# A helical minibinder for holo-[acyl-carrier-protein] synthase

Bacterial holo-[acyl-carrier-protein] synthase activates acyl carrier protein by attaching a phosphopantetheine arm to it. The site considered here was a largely nonpolar surface of β-strands, bordered by loops, and the binder was a 63-residue miniprotein that met it with two helices.

Target sequence: MSETIERTYPITEGPTPILPSLGIDMVEVDRISKHLRDDHFLNRIFTENERYECEGRAKPEECFAARWAAKEAMAKALGTGIGKYLNFKDVEVINIPGKGPCIRMHGHFAQFPMLTKLSLTHTRTTGAAVVMVFPGSDDER

Starting binder: MKKLSKLQKKSLRVLATMLSDKQEELERSGKSTPELDRAIEAMKNEIEQVLEESDDDDDDDDQ

Here is the predicted structure of the unmutated complex.
């Protein structure tokens, strides 16, 4: 019987995160600006929730750039890059009332008890992110 | 995060060191920007604050 880790998902092997870890990245707004009308491009990188959040803003390209930077920063912190074990949508930026932007993990790395801290900033030209990941004590698992 | 395990406290201290090292690297390589500086400083301040709030029961140094 193969392992039944995440309830029904068949992801049983792959890299284990080495913690604590740190990732930092920046994304130029212009890389997003030319794709704002390209649903295929945006849907490959951003979740529906992220698109809803950013497309409601006066400068959606700045919102997207910051979130793309967060995804890249998280990929650096995990050491895998975007690829077989980590897709762009596996790193989702969400807003929690009272806490600001946070990272919710999906896919392979969602099975590990990790705590993440995210700092986002942006200007007209640049989105930047710093991500820290450290061991979680989530429910003592 | 008001209640931290010893492993989590150790991890935060390591991360603070890593942030300082990365900040120096960015400055040395000419890649430092106000955006990154603000994000790194916010993280360093958050770490320091969380560690100070959890030190009321630490027995690591006993002093």
């Amino acid at each position: 019987m193969s392992e039944t880790i995440e309830r029904t998902y068949p992801i049983t092997e792959g890299p284990t995160p080495i913690l604590p870890s740190l990732g930092i990245d920046m994304v130029e707004v212009d890389r997003i600006s030319k794709h704002l009308r390209d649903d295929h491009f945006l849907n490959r990188i951003f979740t529906e929730n992220e698109r809803y959040e950013c497309e409601g803003r006066a400068k959606p390209e700045e919102c997207f750039a910051a979130r793309w930077a967060a995804k890249e920063a998280m990929a650096k912190a995990l050491g895998t890059g975007i690829g077989k074990y980590l897709n762009f949508k596996d790193v989702e930026v969400i807003n929690i009332p009272g806490k600001g932007p946070c990272i919710r993990m999906h896919g392979h790395f969602a099975q590990f008890p990790m705590l993440t801290k995210l700092s986002l900033t942006h200007t007209r030209t640049t989105g930047a992110a710093v991500v820290m990941v450290f061991p979680g004590s989530d429910d003592e698992r | 995060m008001k209640k931290l395990s010893k492993l989590q406290k150790k991890s935060l201290r390591v991360l603070a060191t890593m942030l300082s090292d990365k900040q120096e690297e960015l400055e040395r390589s000419g890649k430092s920007t106000p955006e990154l500086d603000r994000a790194i400083e916010a993280m360093k301040n958050e770490i320091e604050q969380v560690l100070e709030e959890s030190d009321d029961d630490d027995d690591d140094d006993d002093q």

All structures and outcomes were computed, and none was confirmed by experiment. Each mutant was made from, and compared with, the best binder so far, called the template.

## The two helices across the strands

In the starting model, helix 1 ran from the target's loop residues Pro135 and Pro20 toward its Ile24. Helix 2 returned across target Thr121, Val130 and Met132, and binder Glu46 formed a salt bridge with target Lys117.

M18W/A39Q altered both helices: binder Met18 lay against target Ser21 and Leu22, and binder Ala39 against target Val130. Modelled with the target, this mutant seemed a weaker binder. It could not be placed reliably, so its contacts were unknown. Either larger side chain may have crowded the interface.

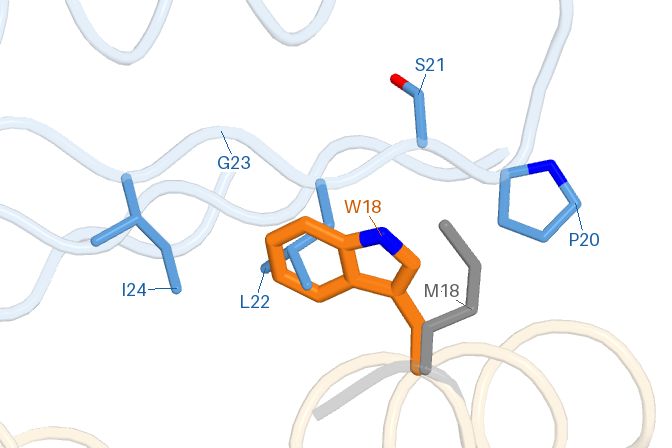
M18W overlaid on the template's pose near target Ser21 and Leu22, with the old side chain gray, the new one orange and target residues blue. Dashes in these pictures mark polar contacts in a single prediction; the text goes by what most predictions agree on, which may be fewer bonds.

S11W replaced a small helix 1 residue that touched target Pro20. With this mutation, predicted binding went down. No dependable pose emerged, but an indole ring was plausibly too bulky beside the target's loop.

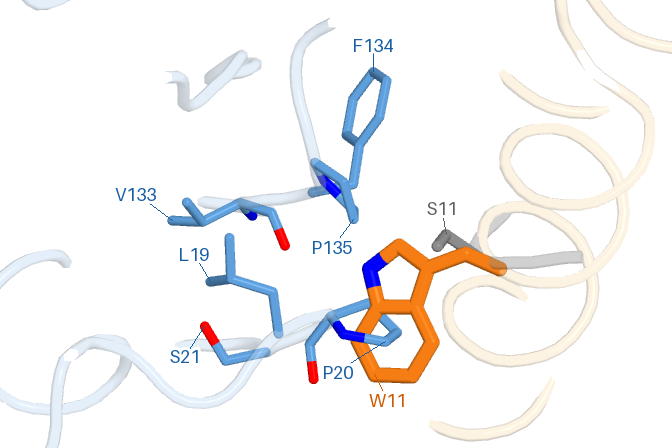
S11W overlaid on the template's pose near target Pro20, Phe134 and Pro135.

Q8R changed the binder glutamine that hydrogen-bonded to the backbone of target Pro135. Affinity was estimated to be lower than the template's, and the binder's position became uncertain. Arginine can also donate hydrogen bonds, but its length may have been unsuited to this one.

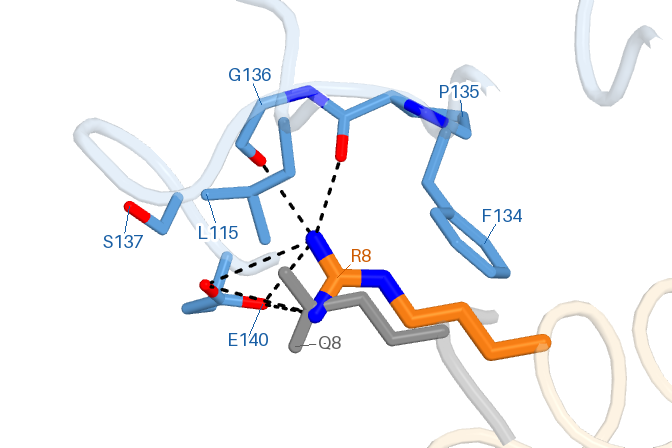
Q8R beside target Pro135, Gly136 and Ser137.

L12E/L15I changed binder Leu12, which rested on target Phe134, and binder Leu15, which met target Pro20, Ser21, Met132 and Phe134. The modelled mutant appeared to bind more weakly and had no well-defined pose. A charge beside an aromatic ring or a β-branched residue in a tight space could each have been responsible.

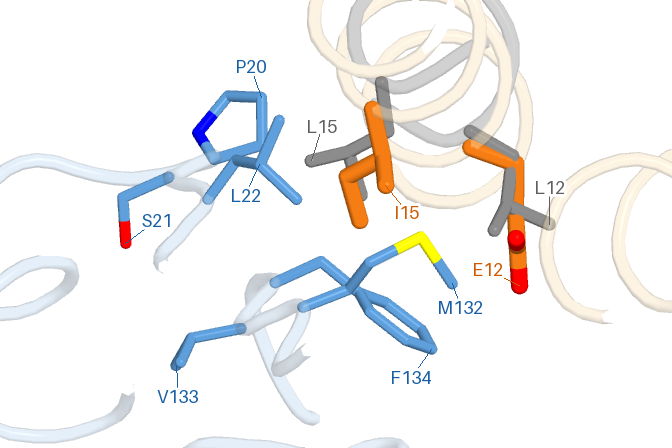
L12E/L15I overlaid on the template's pose near target Pro20, Met132 and Phe134.

In L19Q/E35K, binder Leu19 had contacted target Leu22, while binder Glu35 had touched target Thr121 and hydrogen-bonded to target Thr123. When both were replaced, computed binding fell, and the complex was too uncertain to interpret. The loss of a nonpolar side chain could not be separated from the charge reversal.

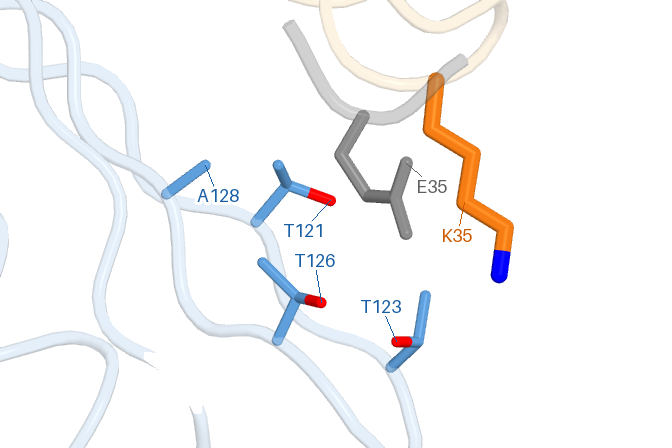
E35K overlaid on the template's pose near target Thr121, Thr123 and Thr126.

K22V shortened a helix 1 lysine that lay against target Ile24. Estimated affinity dropped below the template's, with no trustworthy placement. Lysine can pack through its long hydrocarbon stem, whose reach valine perhaps lacked.

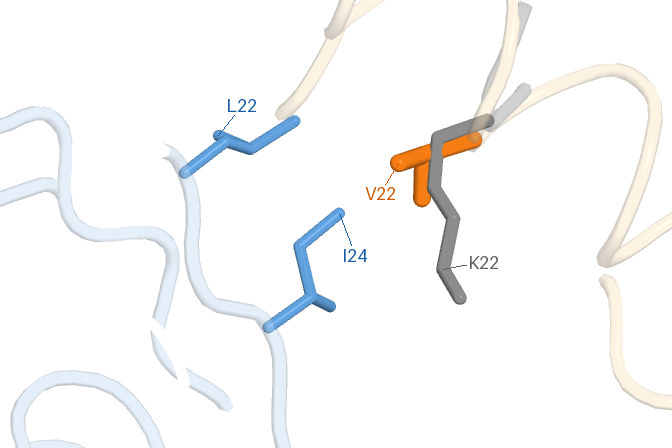
K22V overlaid on the template's pose near target Leu22 and Ile24.

L15K replaced the binder leucine lying among target Pro20, Ser21, Met132 and Phe134. In the model, this mutant seemed a weaker binder. Its pose was unresolved, although burying a long, charged side chain in these mostly nonpolar surroundings would probably be costly.

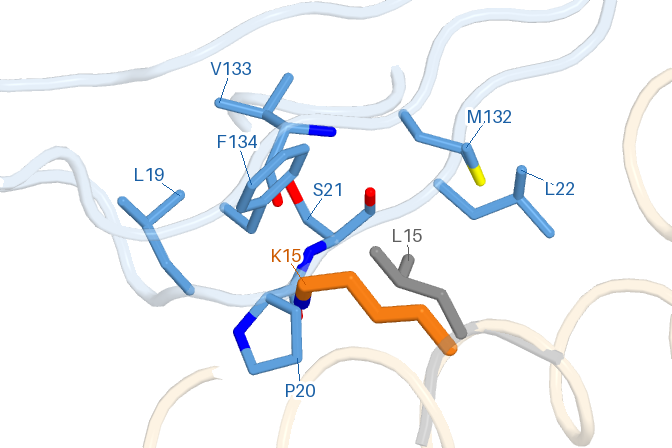
L15K overlaid on the template's pose near target Pro20, Met132 and Phe134.

M1Y/I40V changed binder Met1, which only grazed target Lys117, and binder Ile40, which rested on target Ile24. With these mutations, predicted binding declined, and no clear arrangement was found. Trimming Ile40 may have loosened the packing, but the tyrosine could also have contributed.

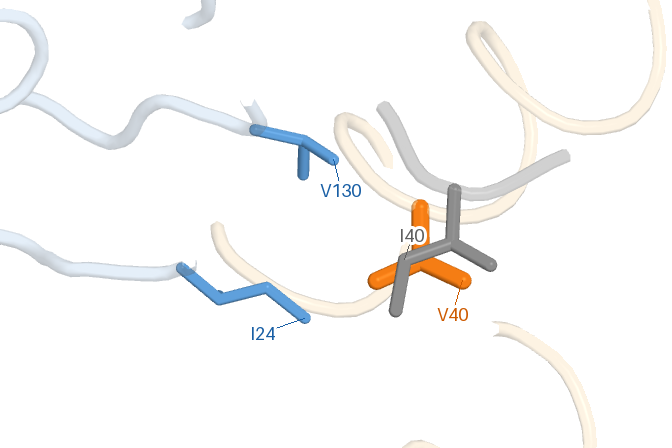
I40V beside target Ile24 and Val130.

K22F put an aromatic ring in place of the lysine next to target Ile24. Affinity was estimated to be lower than the template's, and the binder could not be positioned with confidence. Together with K22V, this suggested that lysine's flexibility or charge mattered more than added hydrophobicity. The starting design remained the template.

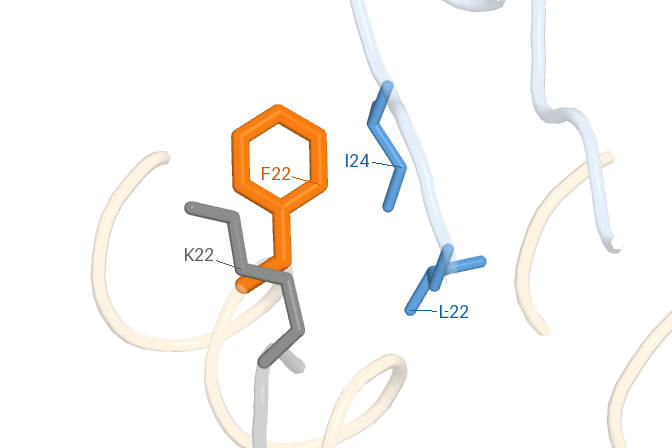
K22F beside target Leu22 and Ile24.

## The middle of helix 1

L15G removed the side chain that contacted target Pro20, Ser21, Met132 and Phe134. Modelled in the complex, this mutant appeared a far stronger binder, and it became the template.

Gly15 only brushed target Met132 and Phe134, but its neighbors gained contacts: binder Ser11 with target Pro135, binder Met18 with target Pro20, and binder Leu19 with target Met132. On helix 2, Glu35 lost its packing and hydrogen bond with target Thr123, and Ile47 left target Met132. Glycine usually destabilizes a helix, yet here it probably let helix 1 settle where leucine had propped it away. This would also fit the outcomes with isoleucine and lysine, which both retained bulk.

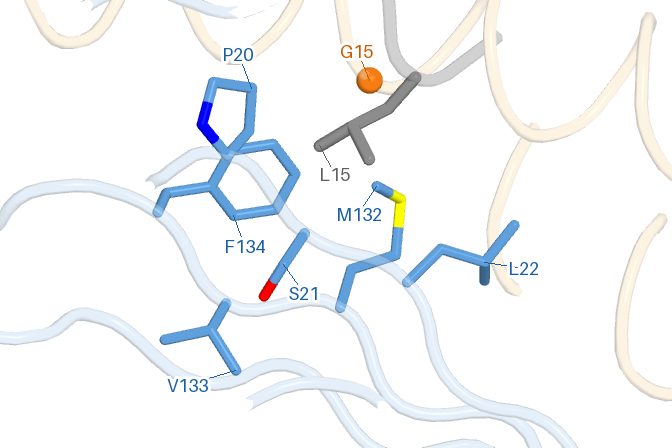
L15G beside target Pro20, Ser21, Met132 and Phe134.

L12F exchanged the leucine resting on target Phe134 for an aromatic residue. With this mutation, predicted binding rose, and it was carried forward with L15G. Binder Phe12 kept the old contact and reached target Leu115, while binder Glu35 again touched target Thr123. The broader ring probably covered the nonpolar patch more fully.

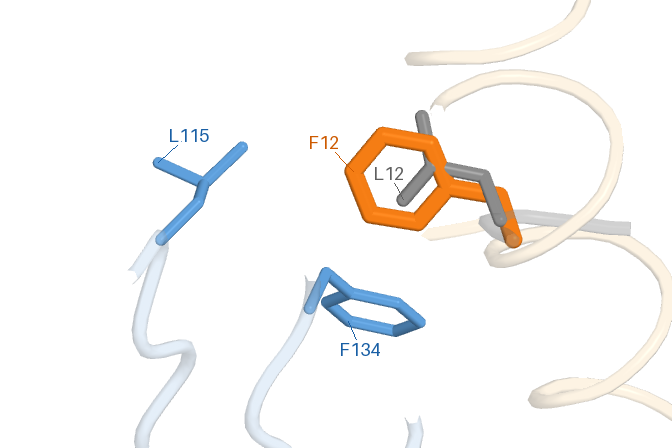
L12F beside target Leu115 and Phe134.

V14I lengthened a binder valine that lay against target Pro20. Estimated affinity stayed close to the template's, and the mutation was not kept. Ile14 retained that contact and also touched target Glu3, a peripheral addition that apparently offered little.

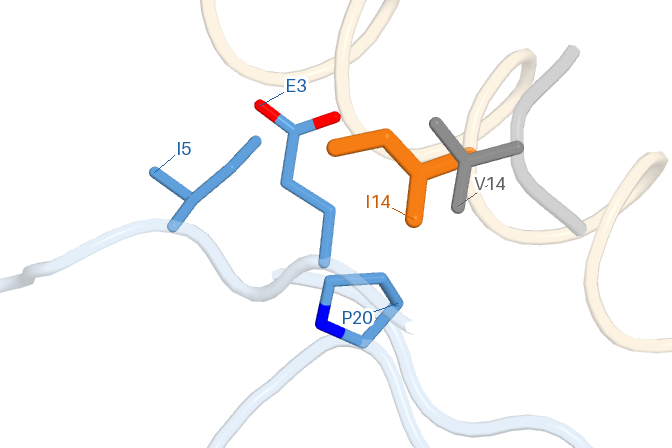
V14I beside target Glu3, Ile5 and Pro20.

## Helix 2 and the strands beneath it

L36F/A39V enlarged two helix 2 residues. Leu36 had contacted target Ile24 and Met26, while Ala39 had touched target Val130 and made a backbone hydrogen bond to target Ser119. The modelled mutant seemed a stronger binder, and both mutations joined the template.

Phe36 kept the leucine's contacts and added target Asp25 and Ala128. Val39 kept the alanine's interactions and also packed against target Ser119, Leu120, Thr121 and Ala129. Binder Glu35 traded a backbone hydrogen bond to target Thr121 for packing, and binder Met43 lost touch with target Ser119. Both new side chains plausibly filled spare room over the strands, but neither was tested alone.

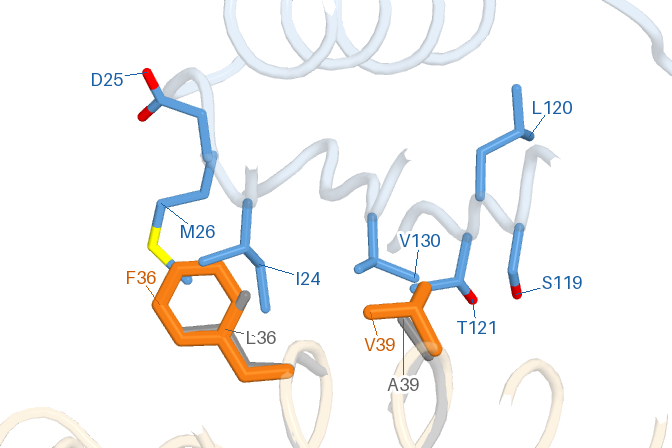
L36F/A39V beside target Ile24, Met26, Ser119, Thr121 and Val130.

F36Y added a hydroxyl to the ring lying on target Ile24, Asp25, Met26 and Ala128. Affinity was estimated to be far below the template's, and no reliable pose remained. The hydroxyl may have lacked either room or a hydrogen-bonding partner.

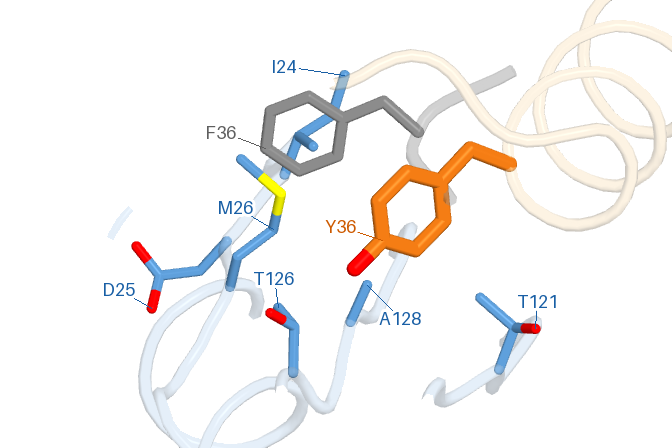
F36Y beside target Ile24, Asp25, Met26 and Ala128.

M43I replaced the binder methionine that spanned target Lys117, Leu118, Val130 and Met132. In the model, this mutant appeared to bind more weakly. Ile43 had the same partners, but binder Leu19 lost target Leu22 and binder Glu35 lost target Thr126. Branching near the backbone may have shifted the seating of the helices.

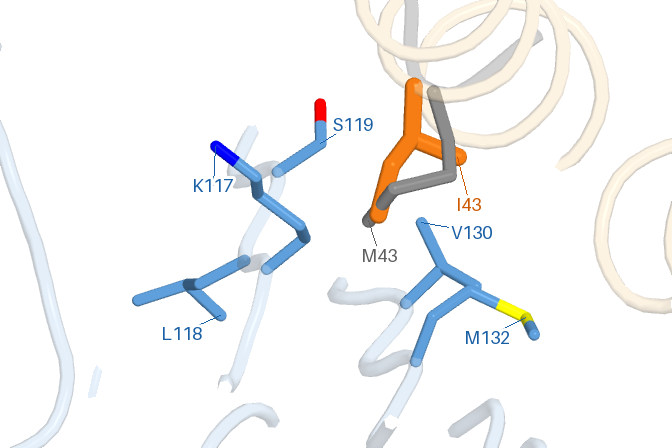
M43I beside target Lys117, Leu118, Val130 and Met132.

## Around target Met132, Phe134 and Pro135

S11F changed the binder serine that now touched target Pro20 and Pro135. With this mutation, computed binding fell sharply. Phe11 met both prolines and binder Met43 regained target Ser119, but binder Gln8 lost its hydrogen bond to target Pro135. Binder Glu35 and Ile47 also parted from target Thr126 and Phe134, respectively. As suspected for tryptophan, a large ring probably displaced the helix.

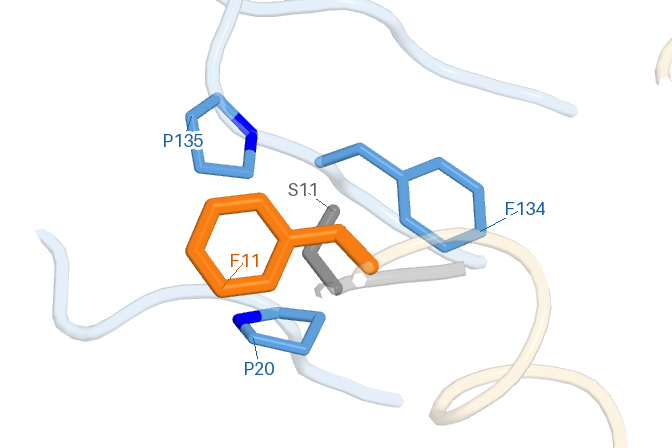
S11F beside target Pro20, Phe134 and Pro135.

L19F enlarged the binder leucine between target Leu22 and Met132. Estimated affinity was much lower than the template's. Phe19 kept both partners and added target Val130, while binder Leu7 gained target Ile5. These contacts did not explain the decline.

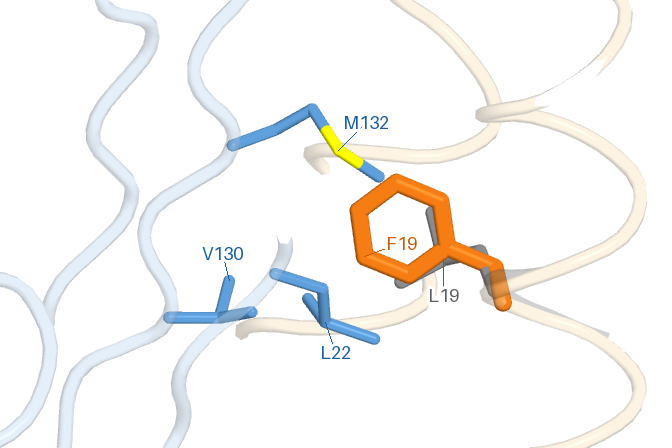
L19F beside target Leu22, Val130 and Met132.

Q8V/S11W altered the glutamine bonded to the backbone of target Pro135 and the serine touching target Pro20 and Pro135. Modelled with the target, the mutant seemed a weaker binder. Val8 could not make the hydrogen bond and merely grazed target Leu115, while Trp11 met both prolines and target Phe134. Binder Met43 gained target Ser119, but binder Val14 and Ile47 lost target Pro20 and Phe134, respectively. The missing bond, the added bulk or both may have been responsible.

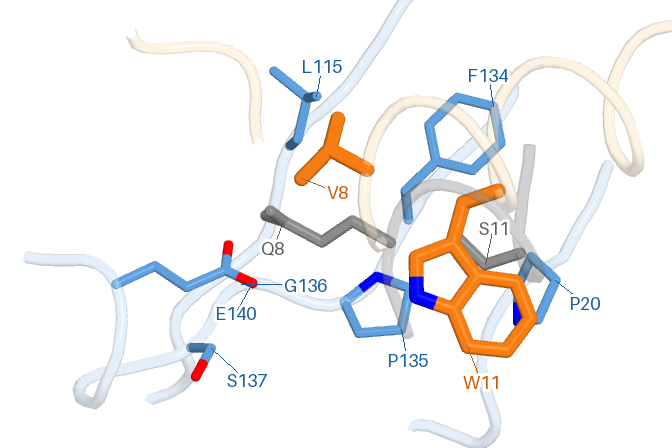
Q8V/S11W beside target Pro20, Leu115, Phe134 and Pro135.

F12I/M43W changed binder Phe12, by then against target Leu115, Lys117 and Phe134, and binder Met43, against target Lys117, Leu118, Val130 and Met132. The modelled mutant appeared a far weaker binder and could not be placed with any certainty. Isoleucine may have covered too little surface, or tryptophan may have needed too much room.

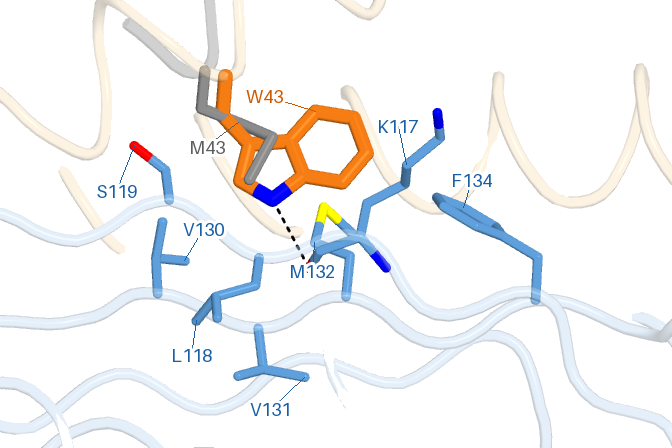
M43W beside target Lys117, Leu118, Val130 and Met132.

## The interface as a whole

The best design carried L12F/L15G/L36F/A39V. It was predicted to bind far more strongly than the starting design, and its interface was modelled with confidence.

Final binder: MKKLSKLQKKSFRVGATMLSDKQEELERSGKSTPEFDRVIEAMKNEIEQVLEESDDDDDDDDQ

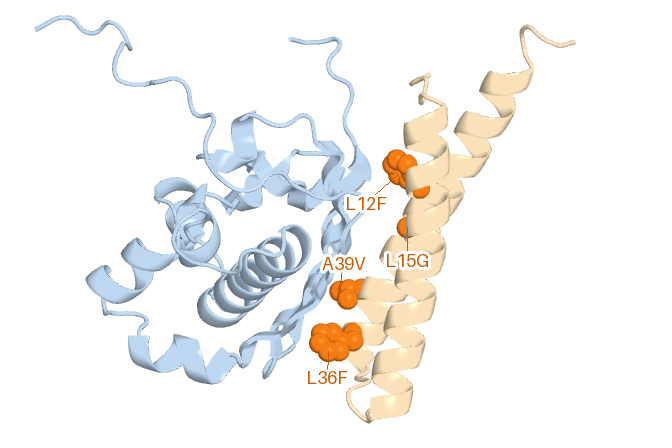
The final complex, with the target pale blue, the binder pale orange and the side chains that differ from the start as orange spheres.

The predictions favored a binder that laid nonpolar side chains over the target's strands and stayed small where helix 1 passed its loops. On helix 1, this meant glycine at position 15, serine at 11 and phenylalanine at 12, against target Leu115 and Phe134. Binder Gln8 supplied a hydrogen bond to the backbone of target Pro135, while binder Met18, Leu19 and Lys22 covered the target from Pro20 to Ile24. Valine and isoleucine served about equally at position 14.

On helix 2, the predictions favored the pair Phe36 and Val39, over target Ile24, Met26 and Val130, and a flexible methionine at 43. Binder Glu35 lay among the target's threonines, Ile40 rested on target Ile24, and Glu46 kept its salt bridge with target Lys117, although their separate contributions were not tested.

The predictions disfavored bulk at binder positions 11 and 15, arginine at 8, phenylalanine at 19, valine or phenylalanine at 22, a ring hydroxyl at 36 and isoleucine at 43. Larger side chains appeared useful only where the target had room for them and both helices could stay seated.